Student: The target is a bacterial acyl carrier protein: MSERITKNEIRGRLVDMVAHALESPPQGIRCDILLSKLGVDSMAVVDMSAQLEAWLHMEIEPTIVWDYPTIDAMASYLEEQYLARASLS

The starting binder is a nanobody: QVQLVESGGRLVQTGGSLRLSCAASGDISGFYLQGWFRQAPGKEREFVAAIRVSSGNTYYADSVAGRFTISRDNAKNTVALQMNSLKPEDTAIYYCAALARRGPSGFTMYWGQGTQVTVSS

Computed backbone of the complex, before any changes:
Amino acid sequence: MSERITKNEIRGRLVDMVAHALESPPQGIRCDILLSKLGVDSMAVVDMSAQLEAWLHMEIEPTIVWDYPTIDAMASYLEEQYLARASLS
Amino acid sequence: QVQLVESGGRLVQTGGSLRLSCAASGDISGFYLQGWFRQAPGKEREFVAAIRVSSGNTYYADSVAGRFTISRDNAKNTVALQMNSLKPEDTAIYYCAALARRGPSGFTMYWGQGTQVTVSS
Repeated sequence: MSERITKNEIRGRLVDMVAHALESPPQGIRCDILLSKLGVDSMAVVDMSAQLEAWLHMEIEPTIVWDYPTIDAMASYLEEQYLARASLS
Repeated sequence: QVQLVESGGRLVQTGGSLRLSCAASGDISGFYLQGWFRQAPGKEREFVAAIRVSSGNTYYADSVAGRFTISRDNAKNTVALQMNSLKPEDTAIYYCAALARRGPSGFTMYWGQGTQVTVSS
């Protein structure tokens, strides 16, 4: 029953967090649009980084949005980091 | 209860330096990140700098990287922000912030009262 967290699961979790931050339905959240253009502010990003760190059991920069500013880019980065540290969960 | 108390904000000239301080008290047991946000007139509150409690790792917004330094005194639960090479666009109310883990998946952000920094040309 144990399965590794997939990129699609990471993307889905990011969509849910962004939807929560925007108080919007998750179905309308575009994964290829800058988070700043979606209306996600830096306070929400800091909170998201902490939630992701707790979930993935790895250190995640509160500044992640500067380098990976869309849900798709962030998901790709997080998957790469997760696979490098997957034995630690 | 958590209390964050800032000090050190004032008027300085462009190119000047300033050090902000923040003392934390109360239920600090779950502190995860401590740091600073700022809010300029007519703008939303934006991230400035943070320090990770467990490791001491530091993080900076691009607009302040290389000019600002965050530090933490673990024994006193005090966070400082050294601000060098100040510019008029650094003018803002600076808020001390702490992000604390409060439960298995819950986080709470605590805020200080804010301290005004004004950088004159």

Numbering each chain sequentially, how does it sit?

Tutor: Every structure and outcome here is computed rather than measured. The nanobody's framework residues Phe37, Arg45, Phe47 and Trp111 cover a hydrophobic patch formed by target Met43, Val46 and Trp66. CDR2 meets the acidic stretch from target Glu53 to Glu61, while CDR1 and CDR3 rest against the helix carrying Ala50.

Student: How is the Y32H variant predicted to bind compared with the parent sequence?

Tutor: More tightly, so it becomes the parent. In CDR1, Tyr32 lies against target Ala50 and Glu53, hydrogen-bonding to the latter, whereas the smaller histidine only grazes them. Lost contacts don't explain the gain, but that bond appears dispensable.

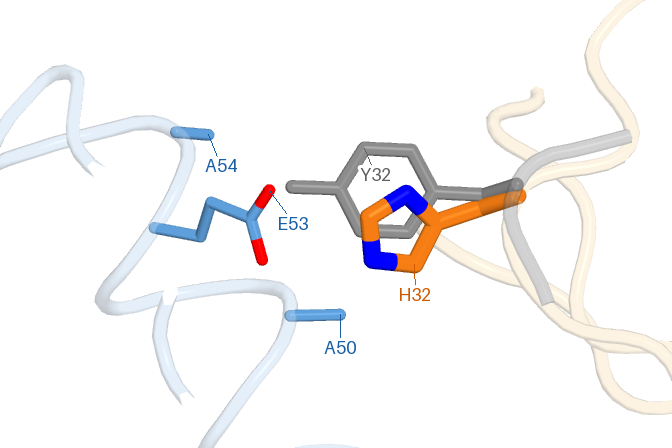
Y32H near target Ala50, Glu53 and Ala54, with the old side chain gray, the new one orange and target residues blue. Each close-up shows one of several predicted models, with close polar atoms joined by dashes; only those that persist from model to model count as bonds in the text.

Student: Suppose R52Y, S55D, Y59F and L99A are present. Is this a poorer binder?

Tutor: Yes, far poorer by prediction, with no reliable pose. In the parent, Arg52 forms salt bridges with target Glu53 and Glu59, Tyr59 lies on target Glu61 and Pro62, and Leu99 meets target Val46. Removing a positive charge while adding aspartate near glutamates plausibly hurts, though no substitution is isolated.

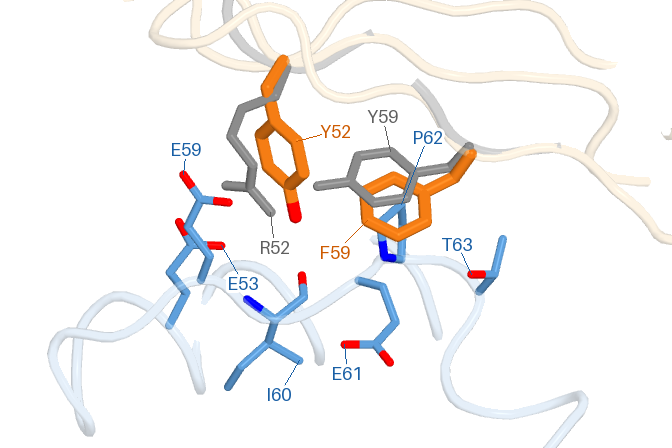
R52Y and Y59F laid onto the earlier pose, beside target Glu53, Glu59, Glu61 and Pro62.

Student: Does binding survive R52Q, S55N, Y59Q and F107M intact?

Tutor: No, predicted binding weakens sharply, and the placement is uncertain. Glutamine can hydrogen-bond but cannot replace Arg52's charge. The binder also gives up the rings of Tyr59 and of Phe107, which covers target Ala50 and Gln51. Any of these losses could matter.

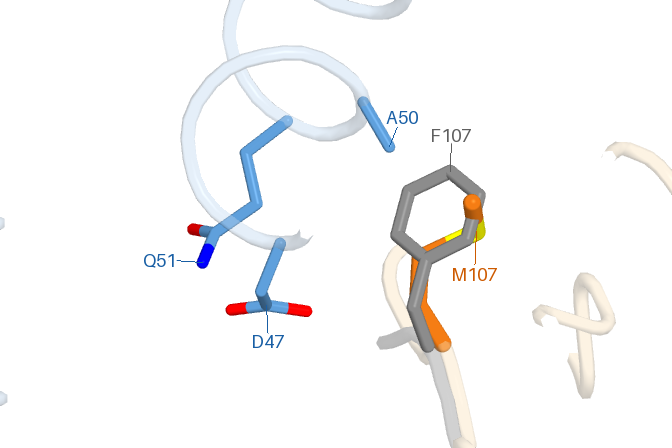
F107M laid onto the earlier pose, near target Asp47, Ala50 and Gln51.

Student: Is a candidate with Y59F and R101I expected to bind less or more avidly?

Tutor: Far less avidly, without a dependable pose. Binder Tyr59 loses its hydroxyl, which bonds to target Glu59 in the starting design, though not evidently in this parent. Binder Arg101 only brushes target Ala54, but its charge may suit this acidic protein. Either could be responsible.

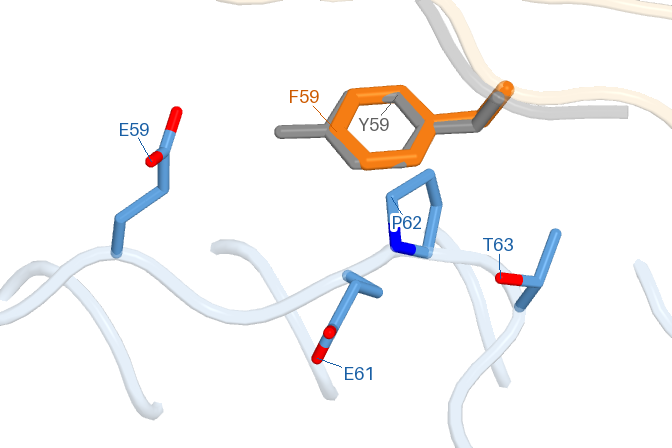
Y59F beside target Glu59, Glu61, Pro62 and Thr63.

Student: With S105T and M109Y, does the nanobody bind more tightly?

Tutor: Yes, it is predicted to, and both are carried forward. In CDR3, Met109 touches target Val46; tyrosine instead lies against target Met43 and hydrogen-bonds to its backbone. Binder position 105 makes no lasting contact either way, so the tyrosine is the likelier cause, although the pair is not separated.

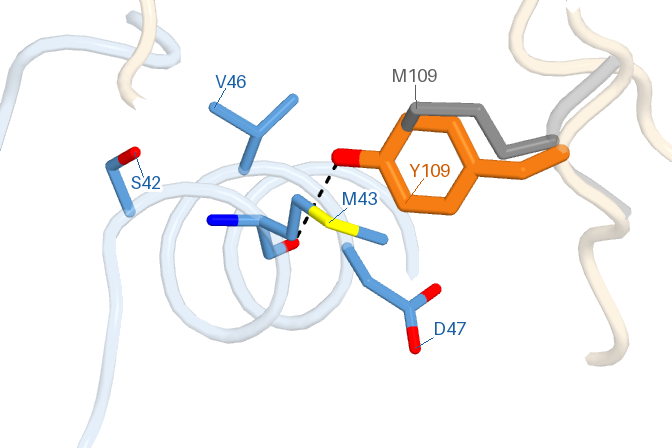
M109Y among target Ser42, Met43, Val46 and Asp47.

Student: How does F107Y compare with this new parent?

Tutor: Its modelled binding is weaker. Binder Phe107 spans target Ala50, Gln51 and Ala54. Tyrosine gains a hydrogen bond to the Ala50 backbone but loses Ala54. Perhaps accommodating the hydroxyl pulls the ring off a surface that suits plain hydrophobic packing.

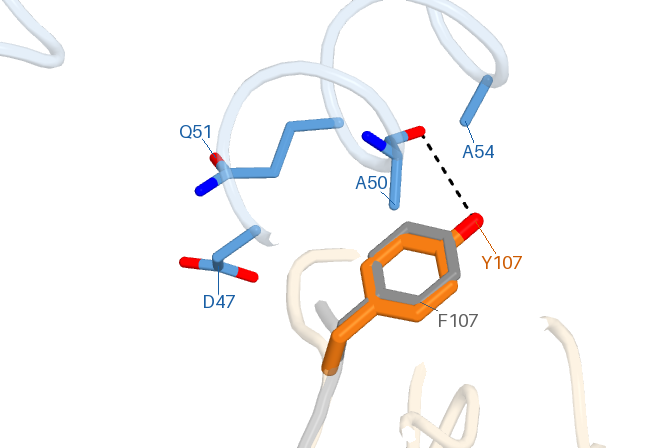
F107Y against target Ala50, Gln51 and Ala54.

Student: Would L99K, R101L, T105H and F107M make a poorer binder?

Tutor: Yes, a much poorer one in the prediction, with no settled pose. Lysine puts a charge where binder Leu99 meets target Val46, and flexible methionine replaces the flat Phe107 ring. Both could disturb CDR3 packing, but the blame cannot be assigned.

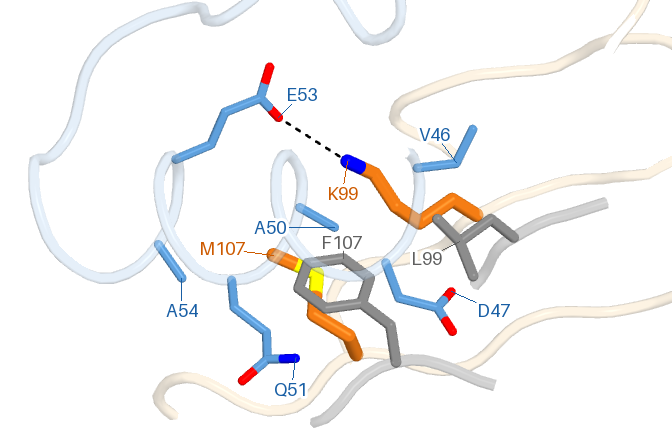
F107M and L99K near target Val46, Ala50, Gln51 and Ala54.

Student: Does binding survive R102K?

Tutor: Yes, predicted binding is intact but no better, so the parent stays. Neither side chain holds a contact with the target from this CDR3 position, and the charge is conserved.

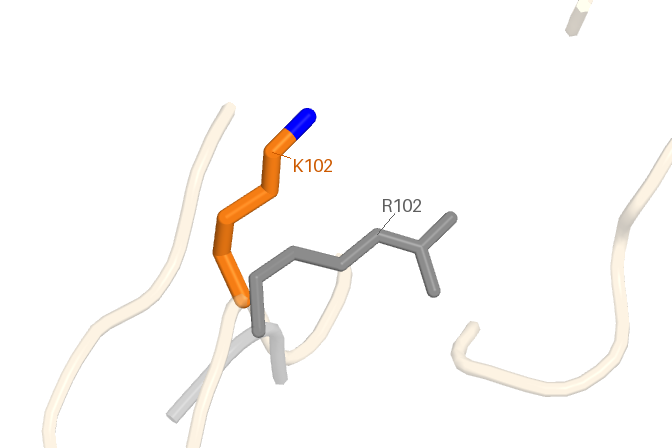
R102K, with no target residue close enough to draw.

Student: Do Y59F, L99P, F107M and Y109L give less or more avid binding?

Tutor: Much less avid, by prediction, and no trustworthy pose emerges. All the replaced residues touch the target in the parent. Leucine cannot make binder Tyr109's side-chain bond to the target Met43 backbone, and proline may distort the base of CDR3.

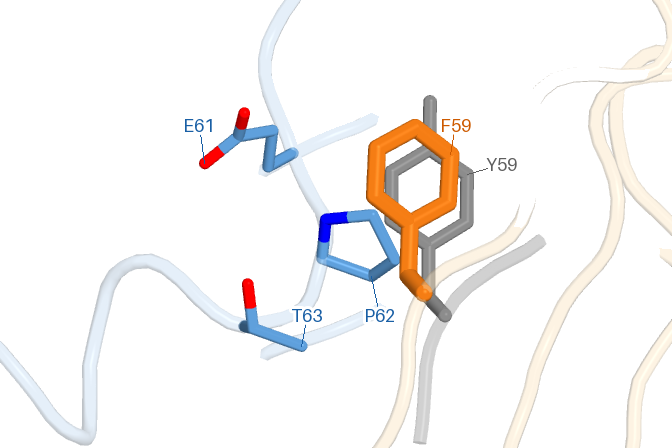
Y59F near target Glu61, Pro62 and Thr63.

Student: Does F31I bind more tightly?

Tutor: No, computed binding is essentially unchanged, and it is not kept. Neither residue at this CDR1 position engages the target. Binder Thr105 newly touches target Ala54, without evident benefit.

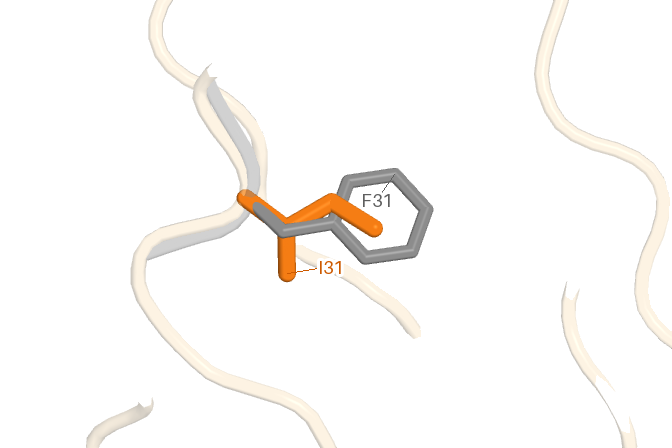
F31I, with no target residue near enough to show.

Student: How does the candidate with R52V and Y109L bind?

Tutor: Far more weakly, the prediction says, with no credible placement. Valine is too short and nonpolar to pair with target Glu53 and Glu59, and leucine lacks binder Tyr109's hydroxyl. Polar anchors are removed from separate parts of the site, and either loss might suffice.

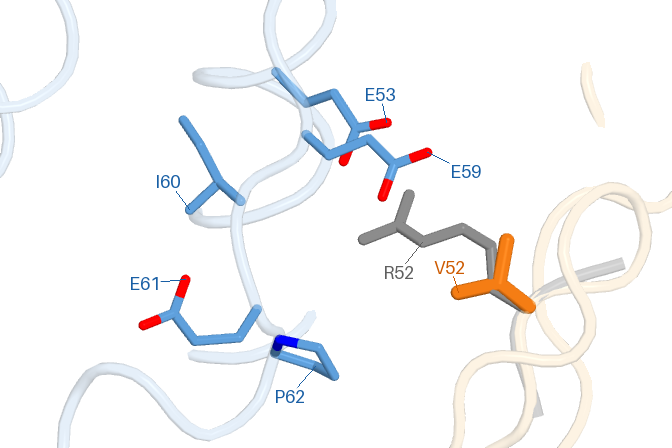
R52V laid onto the earlier pose, facing target Glu53, Glu59 and Ile60.

Student: Suppose F31I comes with R52K. Does the binder suffer?

Tutor: No, it is predicted to be about as good, and the parent stands. Like arginine, binder Lys52 bridges target Glu53 and Glu59 and hydrogen-bonds to the Ile60 backbone. This suggests that a positive charge with enough reach is what counts.

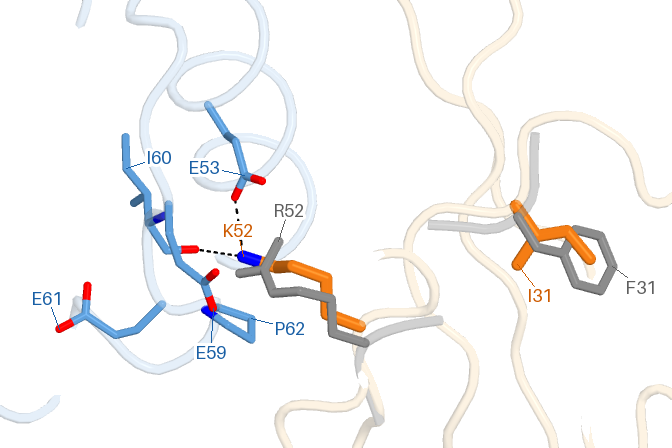
R52K and F31I, with target Glu53, Glu59 and Ile60.

Student: Does binding withstand L33N, Y59W, L99G and T105M?

Tutor: No, it falls steeply in the model, leaving the pose unresolved. Binder Leu33 and Leu99 supply hydrophobic contact with target Pro62 and Val46 respectively, which asparagine and glycine would poorly replace. Tryptophan may also crowd binder Tyr59's site.

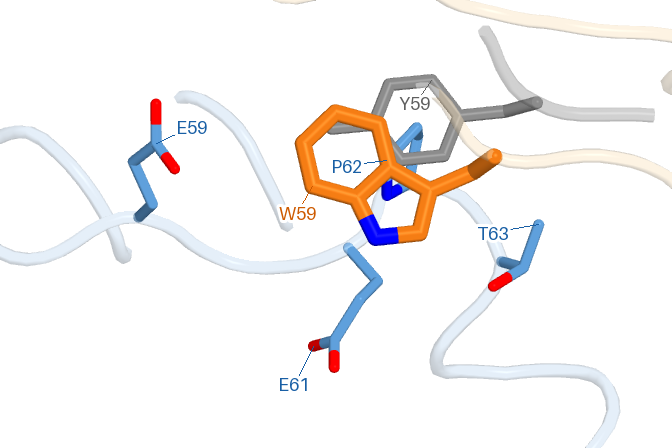
Y59W beside target Glu59, Glu61 and Pro62.

Student: Is T58P less or more avid?

Tutor: About equally avid, as computed, so the parent is retained. This CDR2 position has no stable target contact before or after, and its backbone apparently tolerates proline.

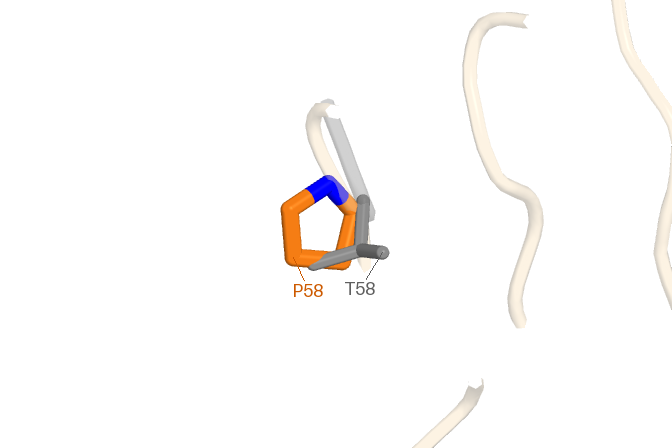
T58P, with no target residue within drawing range.

Student: Do R52K, T58P, A100V and R102K together bind more tightly?

Tutor: Yes, predicted binding improves, making this the parent. Binder Lys52 preserves the salt bridges, and the other substituted positions stay off the target. Elsewhere, binder Phe37 gains target Val46, and Thr105 gains target Ala54 and Trp55. Only A100V has not appeared in a neutral candidate, so it may reposition CDR3, but a combined effect is also possible.

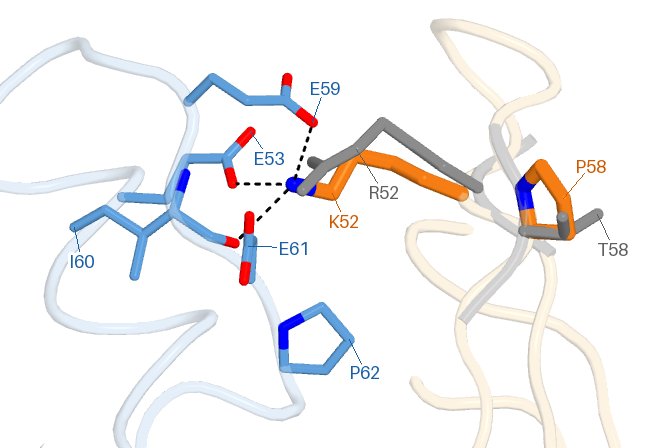
R52K and T58P, with target Glu53, Glu59 and Ile60.

Student: How does the candidate with L33R, Y59W, T105R and Y109K compare?

Tutor: Its expected binding is far weaker, with no convincing pose. Positive charges replace binder residues resting on target Pro62, Trp55 and Met43, and tryptophan removes binder Tyr59's hydroxyl, here bonded to target Glu59. Even on an acidic target, charge probably fits badly on hydrophobic patches.

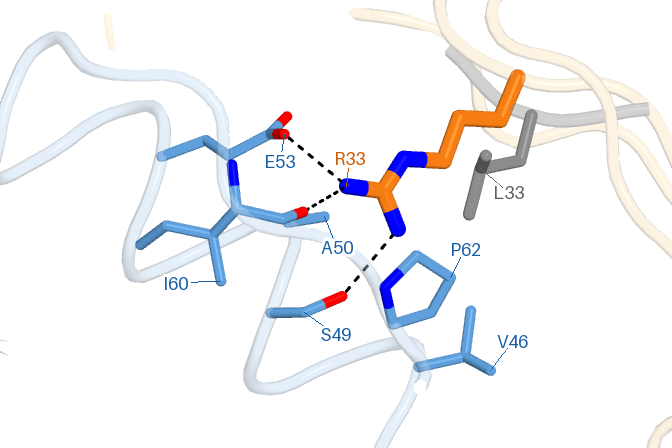
L33R near target Val46, Ala50, Glu53 and Pro62.

Student: Which design is best overall?

Tutor: The one carrying Y32H, R52K, T58P, A100V, R102K, S105T and M109Y. It is predicted to bind far better than the start, with a confidently modelled interface.

Its sequence is: QVQLVESGGRLVQTGGSLRLSCAASGDISGFHLQGWFRQAPGKEREFVAAIKVSSGNPYYADSVAGRFTISRDNAKNTVALQMNSLKPEDTAIYYCAALVRKGPTGFTYYWGQGTQVTVSS

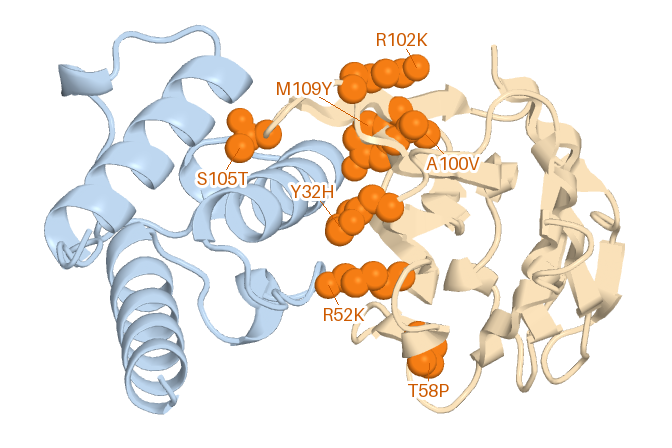
The final complex, with the target pale blue, the binder pale orange and side chains differing from the start as orange spheres.

Student: What does this target want from a binder?

Tutor: The predictions favor a long positive side chain at binder position 52, lysine or arginine, facing target Glu53 and Glu59. Around it they favor hydrophobic cover: the framework, Leu99 and Tyr109 over target Met43, Val46 and Trp66; Leu33 and Tyr59 on target Pro62; and Phe107 with Thr105 along target Ala50 to Trp55. Histidine is preferred to tyrosine at binder position 32, while 31, 58 and 102 tolerate the changes tried.

They argue against a hydroxyl on binder Phe107. They also disfavor neutralizing position 52, replacing Tyr59 or Leu99, and putting charges on hydrophobic contacts, though those warnings rest on combined substitutions.